Shaping a minibinder against a HicB-like antitoxin

The surface this binder covers combines exposed strands, loops bearing hydrophobic side chains and a little helix. It belongs to a HicB-like antitoxin domain-containing protein from Methyloceanibacter, and the sequence here may be just one domain.

Target: MVSDKSQYRGYEIRLRQEWSNWCANIIPTRDDLPMLAMSPLRTLSSTPEEALAAARQNVDEYLGIEPEQRVA

The 84-residue minibinder meets it with two helices and their connecting loop.

Starting design: SRLFRELKKAIIELIKMVEELVDLAQGSSLFRNAIDELAEKIAAIIKRLEKAGPKDEKKLLRIKEMIEVVRDNIEELREEILND

A model of the two together, with the target as the first chain:
Amino acid sequence: MVSDKSQYRGYEIRLRQEWSNWCANIIPTRDDLPMLAMSPLRTLSSTPEEALAAARQNVDEYLGIEPEQRVA
Amino acid sequence: SRLFRELKKAIIELIKMVEELVDLAQGSSLFRNAIDELAEKIAAIIKRLEKAGPKDEKKLLRIKEMIEVVRDNIEELREEILND
């Protein structure tokens, strides 16, 4: 069971199955967060887990954070 | 700027309206390309908004006009889907 809504670094990630693919919309939940310029309907993900991971990576890249290298 | 925050909220509404279009058109590929084009326009508006920043009121008013056009296009496509 995959949650269609989750929170990540102040963004709400909304997953949707569209036709034969999964996509994610990334919506800021705070006024101080930038909007991500992604097409909300375009993804190559075949599973919801892949769509979620791609969305989190986009958040990290947009914020300038390396997801696997931010351990301090 | 309050206009900057207002435009962010308006864009979030556009994103949700497009999500509704996808739900309405589910099971039909007839509307897929039109919905994808609207999503690309929203992404372009977001890029313009974040590039302009909160202090460029002239650019923000132009972005507001772009948002209004996309909203009208979304409503027009919604009617096409519902009248199918």
């Amino acid at each position: 069971m995959v949650s269609d809504k989750s929170q990540y670094r102040g963004y709400e990630i909304r997953l949707r199955q569209e036709w034969s693919n999964w996509c994610a919309n990334i919506i800021p939940t705070r006024d101080d967060l930038p909007m991500l310029a992604m097409s909300p309907l375009r993804t190559l993900s075949s599973t919801p887990e892949e769509a979620l991971a791609a969305a989190r990576q986009n958040v990290d890249e947009y914020l300038g954070i390396e997801p696997e290298q931010r351990v301090a | 700027s309050r206009l900057f925050r207002e435009l962010k909220k308006a864009i979030i509404e556009l994103i949700k309206m497009v999500e509704e279009l996808v739900d309405l058109a589910q099971g039909s590929s007839l509307f897929r390309n039109a919905i994808d084009e609207l999503a690309e326009k929203i992404a372009a508006i977001i890029k313009r908004l974040e590039k302009a920043g909160p202090k460029d009121e002239k650019k923000l008013l132009r972005i507001k006009e772009m948002i209004e056009v996309v909203r009208d296009n979304i409503e027009e496509l919604r009617e096409e889907i519902l009248n199918d």

Every structure and effect on binding described here comes from computation rather than experiment. Each step changes the binder and is compared with the working design, the best so far.

Problem: Would Ile12 to Met with Glu50 to His be a predicted setback?

Solution: Yes, modelled binding worsens greatly. Ile12, in the first helix, rests against target Ile27. Glu50, in the second, lies against target Pro34 and Met35 and hydrogen-bonds to the latter's backbone. The variant cannot be placed reliably, and neither change can be blamed alone.

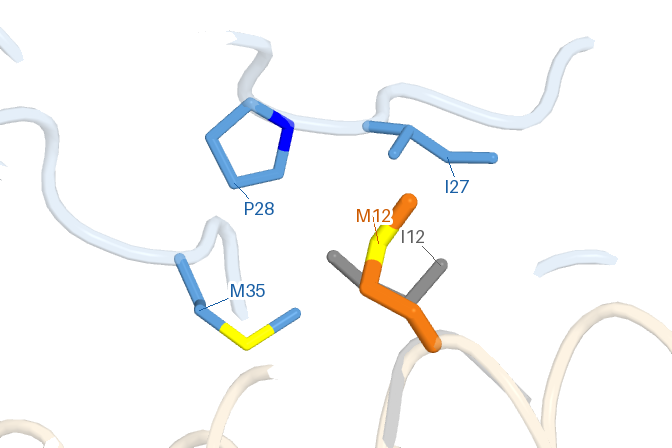
Ile12 to Met, overlaid on the earlier pose near target Ile27, Pro28 and Met35, with the old side chain gray, the new orange and target residues blue. The close-ups each come from a single predicted structure, whose polar contacts are dashed; only those that persist from model to model count as bonds in the text.

Problem: Should we expect Asp36 to Gln with Ala43 to Ile to leave binding intact, or alter it?

Solution: Alter it, for the worse in the prediction. On the second helix, Gln36 gives up aspartate's salt bridge to target Arg42 and only grazes target Leu41. Ile43 covers target Ala37 through Pro40, far more than alanine does. The lost charge pair or crowding by isoleucine could be responsible.

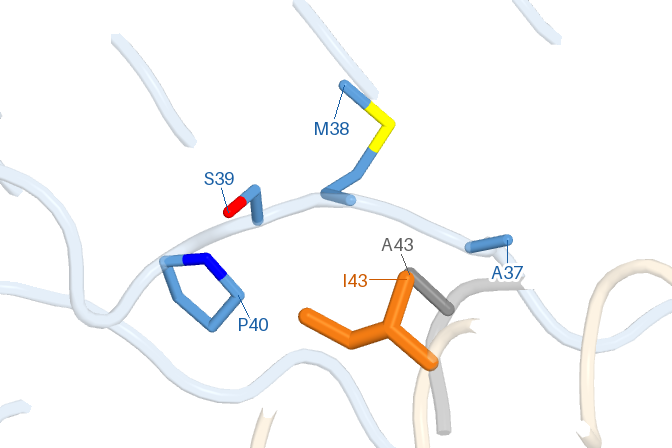
Ala43 to Ile beside target Ala37, Met38, Ser39 and Pro40.

Problem: Is the Lys8 to Arg variant a stronger predicted binder?

Solution: No, it is computed to bind about as well, so lysine stays. Both side chains reach from the first helix to lie against target Met35 and hydrogen-bond to the backbone of target Leu33. Another backbone bond shifts from target Asp31 to Arg30, apparently an even trade here.

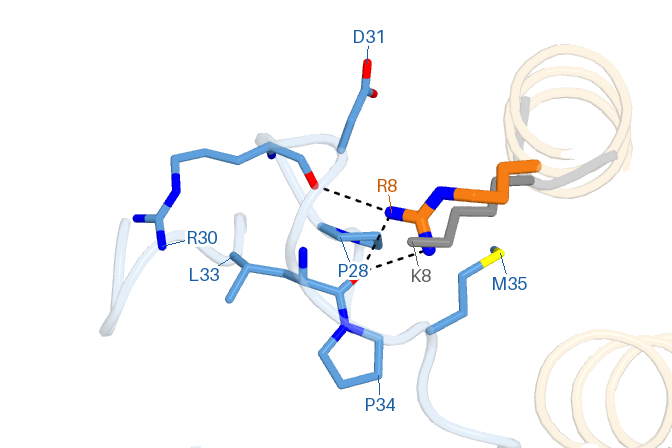
Lys8 to Arg near target Arg30, Asp31, Leu33 and Met35.

Problem: Would the Glu50 to Lys variant be expected to bind more weakly than the working design, or more strongly?

Solution: Far more weakly, by the prediction. No dependable arrangement emerges, so lysine's contacts are unknown. Glutamate's fit against target Pro34 and Met35, including its backbone hydrogen bond, may be hard to replace.

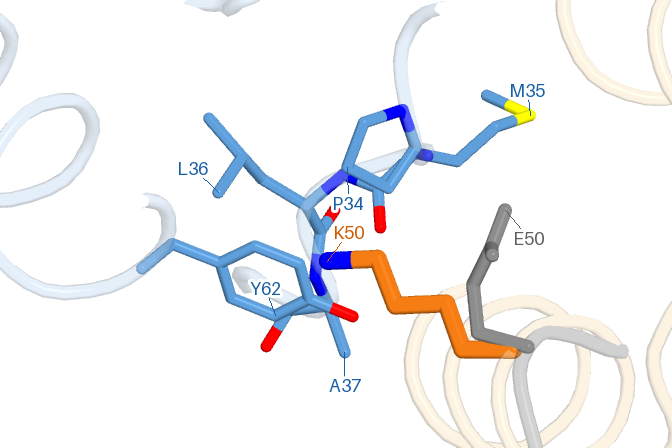
Glu50 to Lys, overlaid on the earlier pose near target Pro34, Met35 and Tyr62.

Problem: With Glu50 to Ile, is modelled binding tightened or loosened?

Solution: Loosened, by the look of the model, and the binder's placement is uncertain. Isoleucine's side chain cannot hydrogen-bond to the backbone of target Met35, which suggests that hydrophobic bulk is no substitute for glutamate.

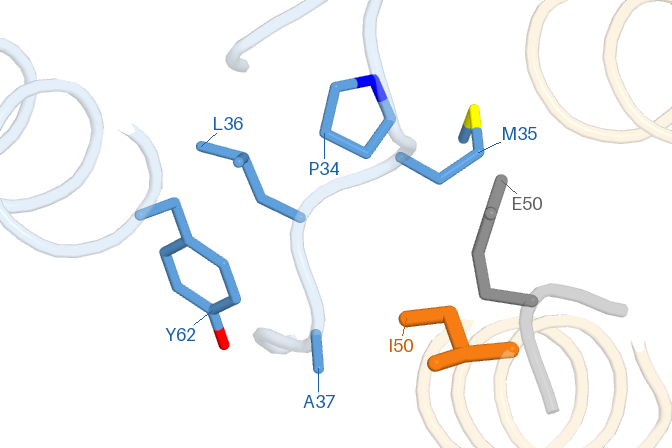
Glu50 to Ile near target Pro34, Met35 and Tyr62.

Problem: Would Leu7 to Glu with Arg32 to Lys be a predicted step backward?

Solution: No, a predicted step forward, and both changes enter the working design. Position 7, in the first helix, has no lasting target contact either way. Lys32, in the second, lies against target Trp19 as arginine does, and binder Val22 now meets that tryptophan too. This added packing may help, but neither change can be credited separately.

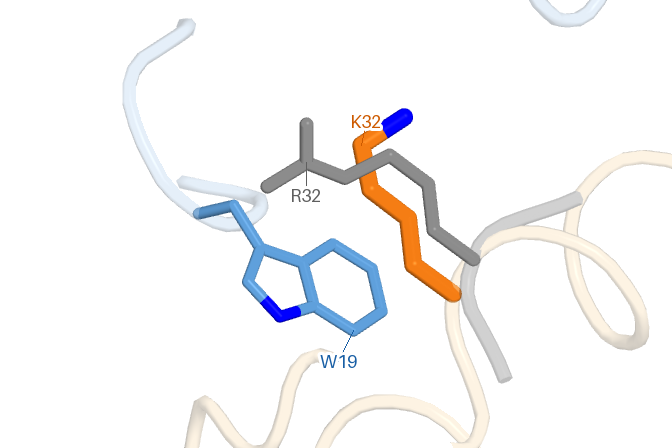
Arg32 to Lys beside target Trp19.

Problem: Should we expect Glu19 to Ile to preserve binding, or alter it?

Solution: Alter it, with a large predicted loss. From the first helix, Glu19 forms a salt bridge with target Arg14, hydrogen-bonds to target Asn25, and meets target Arg16 through packing and a backbone hydrogen bond. The variant finds no trustworthy position, plausibly because isoleucine cannot satisfy this polar, positively charged patch.

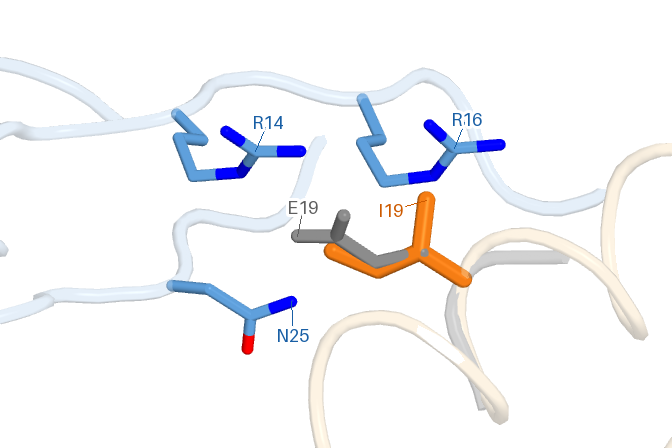
Glu19 to Ile, overlaid on the earlier pose near target Arg14, Arg16 and Asn25.

Problem: Is Glu50 to Lys, now made in the updated working design, a stronger predicted binder?

Solution: No, it is computed to be weaker. In this model Glu50 only brushes target Tyr62, whereas lysine presses against it and forms a hydrogen bond. A like-charge approach between binder Asp36 and target Glu18 also disappears. These seemingly helpful differences do not explain the loss.

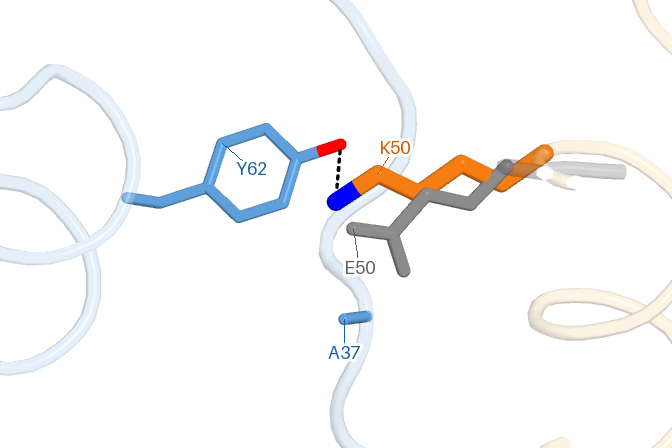
Glu50 to Lys near target Ala37 and Tyr62.

Problem: Would the Ser1 to Lys variant be modelled as weaker than the working design, or stronger?

Solution: Weaker, most likely, according to the model. Serine at the binder's tip grazes target Asp31 and Asp32, but lysine settles on neither despite its complementary charge. Farther away, Glu19 loses its backbone bond to target Arg16 and Val22 leaves target Trp19, hinting at a shift in how the helix sits.

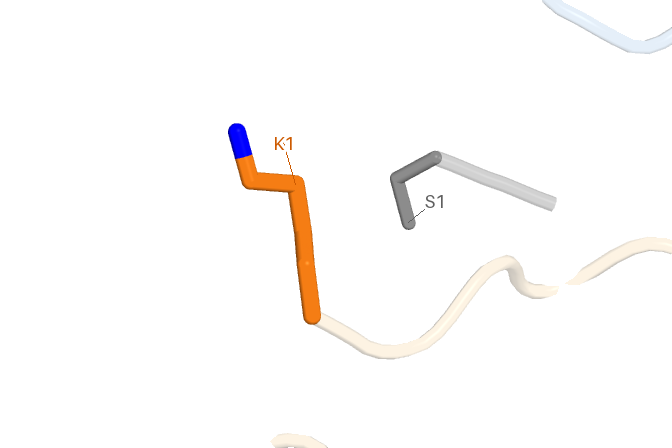
Ser1 to Lys, with the old binder overlaid on the new pose and no target residue near enough to draw.

Problem: With Ile46 to Met, is predicted binding tightened or loosened?

Solution: Greatly loosened, going by the prediction. Ile46, in the second helix, nestles against target Met35, Leu36 and Ala37, while methionine keeps only Met35. Binder Val22 also loses target Trp19, although Ser1 gains a backbone bond with target Asp32. A compact, branched side chain probably fits this hydrophobic loop better than a flexible one.

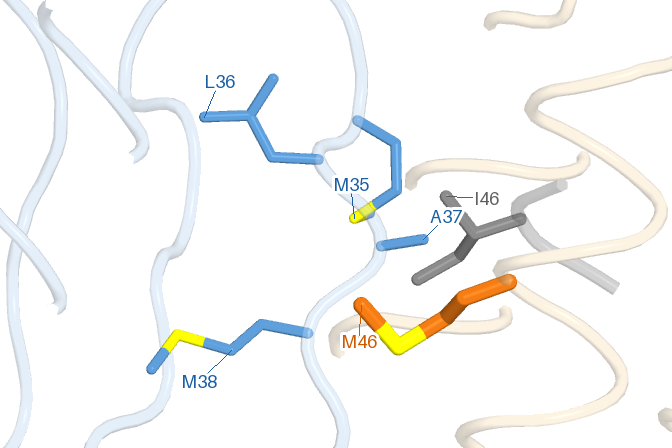
Ile46 to Met beside target Met35, Leu36, Ala37 and Met38.

Problem: Would Lys8 to Arg, now alongside Glu7 and Lys32, be a predicted setback?

Solution: No, modelled binding improves, and Arg8 joins the working design. It again hydrogen-bonds to the backbone of target Arg30 and Leu33 and lies against target Met35, which binder Ile12 no longer touches. Arginine's broad tip suits backbone carbonyls, but the same bonds bring no gain in the earlier step, so they do not explain the difference.

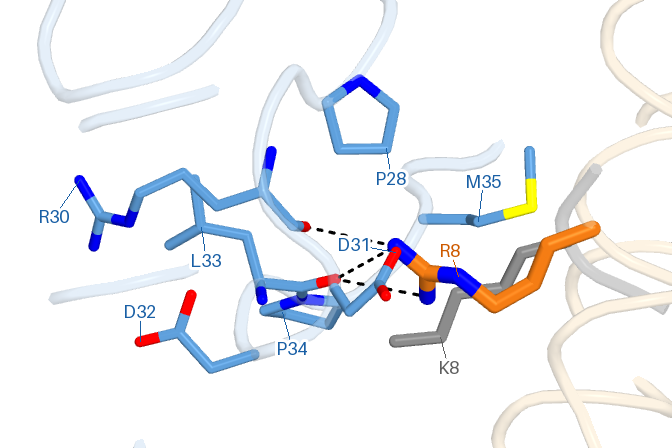
Lys8 to Arg near target Arg30, Asp31, Asp32, Leu33 and Met35.

Problem: Should we expect Arg5 to Met with Arg8 to Leu to leave binding intact, or alter it?

Solution: Alter it, much for the worse in the prediction, with no reliable bound arrangement. These hydrophobic replacements in the first helix can supply neither Arg5's salt bridge to target Asp31 nor Arg8's bonds to the target backbone. Either loss, or both, may matter.

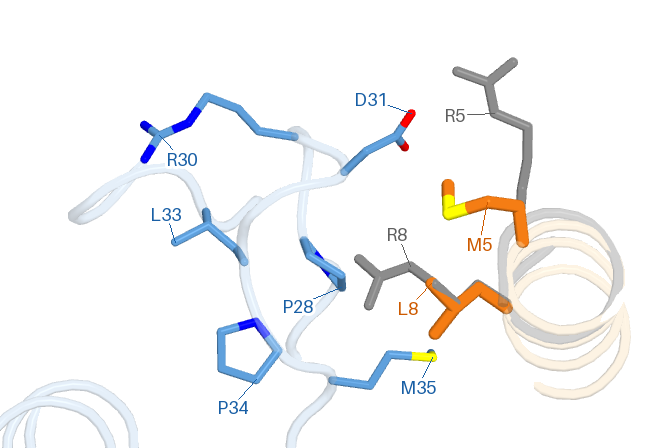
Arg5 to Met and Arg8 to Leu, overlaid on the earlier pose near target Arg30, Asp31, Leu33 and Met35.

Problem: Is the Gln26 to Lys variant computed to be a stronger binder?

Solution: No, it is predicted to be weaker. Gln26, in the connecting loop, hydrogen-bonds to the backbone of target Gln17, whereas lysine finds no stable partner. Binder Lys16 and Glu19 gain packing against target Arg14, but Val22 loses target Trp19 and Ile46 loses target Leu36. The glutamine may help seat both helices.

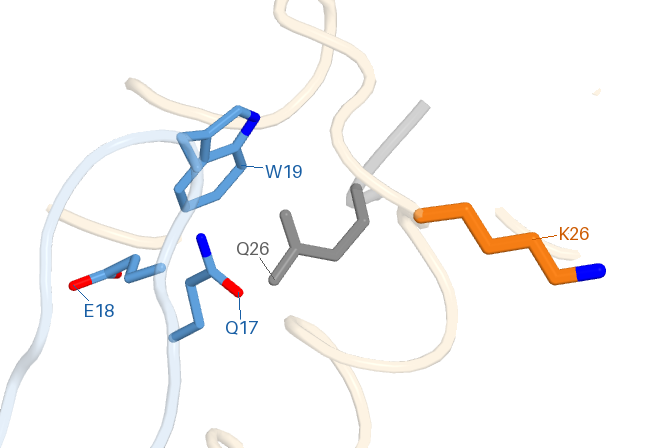
Gln26 to Lys near target Gln17, Glu18 and Trp19.

Problem: Would the Glu40 to Val variant be expected to bind more weakly or more strongly?

Solution: Probably neither; predicted binding is roughly equal, and glutamate stays. This second-helix residue pairs with target Arg42 in the starting model but now only skims target Pro40. Valine makes no lasting contact, so little seems to be lost.

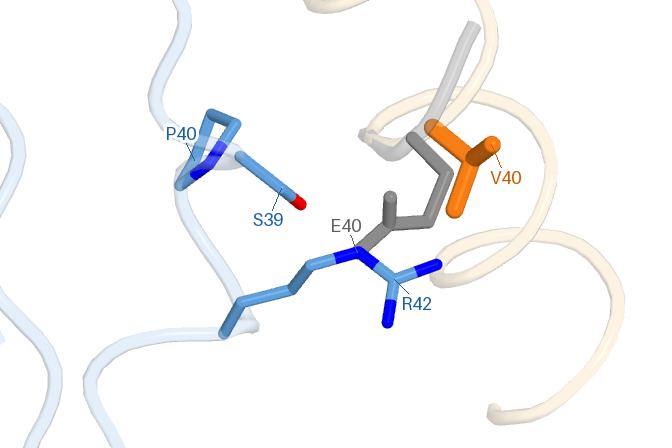
Glu40 to Val near target Ser39, Pro40 and Arg42.

Problem: With Ala39 to Arg, is computed binding tightened or loosened?

Solution: Tightened, by the look of the model, and Arg39 is kept. Alanine has no consistent target contact, while arginine reaches from the second helix to form a salt bridge with target Glu18 and lie against target Pro40. Binder Ala43 also settles against target Met38. Length and complementary charge probably both contribute.

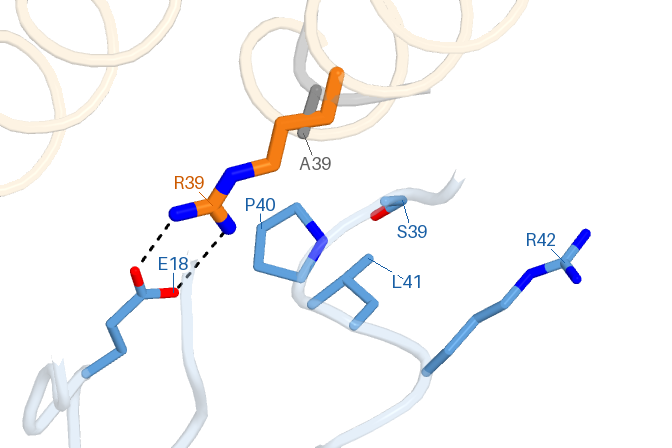
Ala39 to Arg near target Glu18, Ser39, Pro40 and Leu41.

Problem: Would Gly27 to His be a predicted step backward?

Solution: No, the prediction is more like standing still, and glycine stays. This loop glycine just brushes target Trp19 and histidine holds no contact, suggesting that the position adds little to the interface.

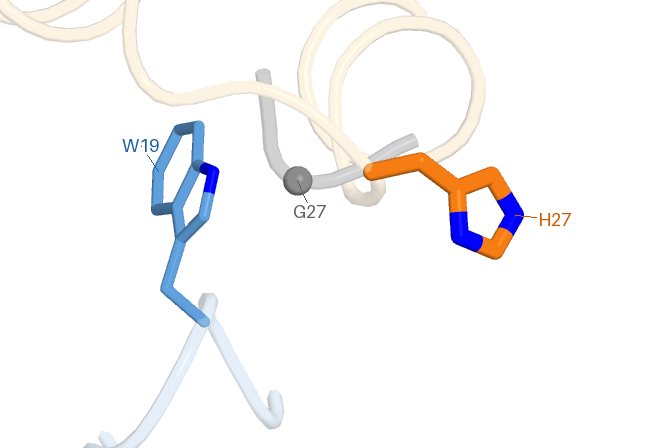
Gly27 to His beside target Trp19.

The best design overall carries Leu7 to Glu, Lys8 to Arg, Arg32 to Lys and Ala39 to Arg. It has a confidently modelled interface and is predicted to bind far better than the start.

Final design: SRLFREERKAIIELIKMVEELVDLAQGSSLFKNAIDELREKIAAIIKRLEKAGPKDEKKLLRIKEMIEVVRDNIEELREEILND

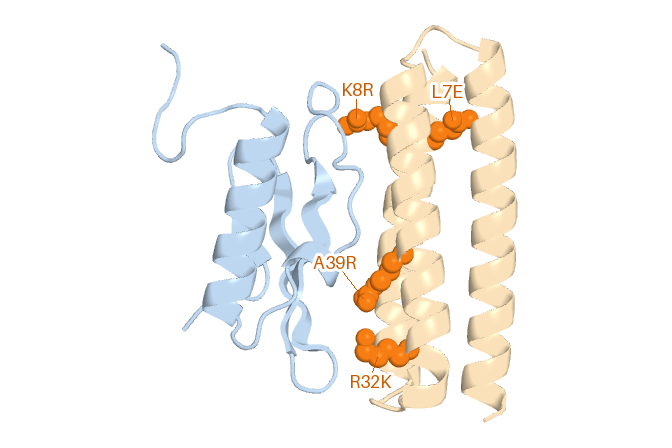
The final complex, with the target pale blue, the binder pale orange and side chains that differ from the start as orange spheres.

The predictions favor a binder that holds the target loop around Met35 from both helices, with arginine at position 8 bonding to its backbone, branched isoleucine at 46 against its hydrophobic residues, and glutamate at 50. Along the target strands, they favor binder Glu19 facing target Arg14, Arg16 and Asn25, Gln26 bonding to target Gln17, and Arg39 pairing with target Glu18. Binder Val22 and Lys32 supply packing against target Trp19.

Binder positions 27 and 40 appear tolerant of the changes tried. The predictions argue against isoleucine at 19 or 50, lysine at 1, 26 or 50, methionine at 46, Gln36 combined with Ile43, and making positions 5 and 8 hydrophobic together.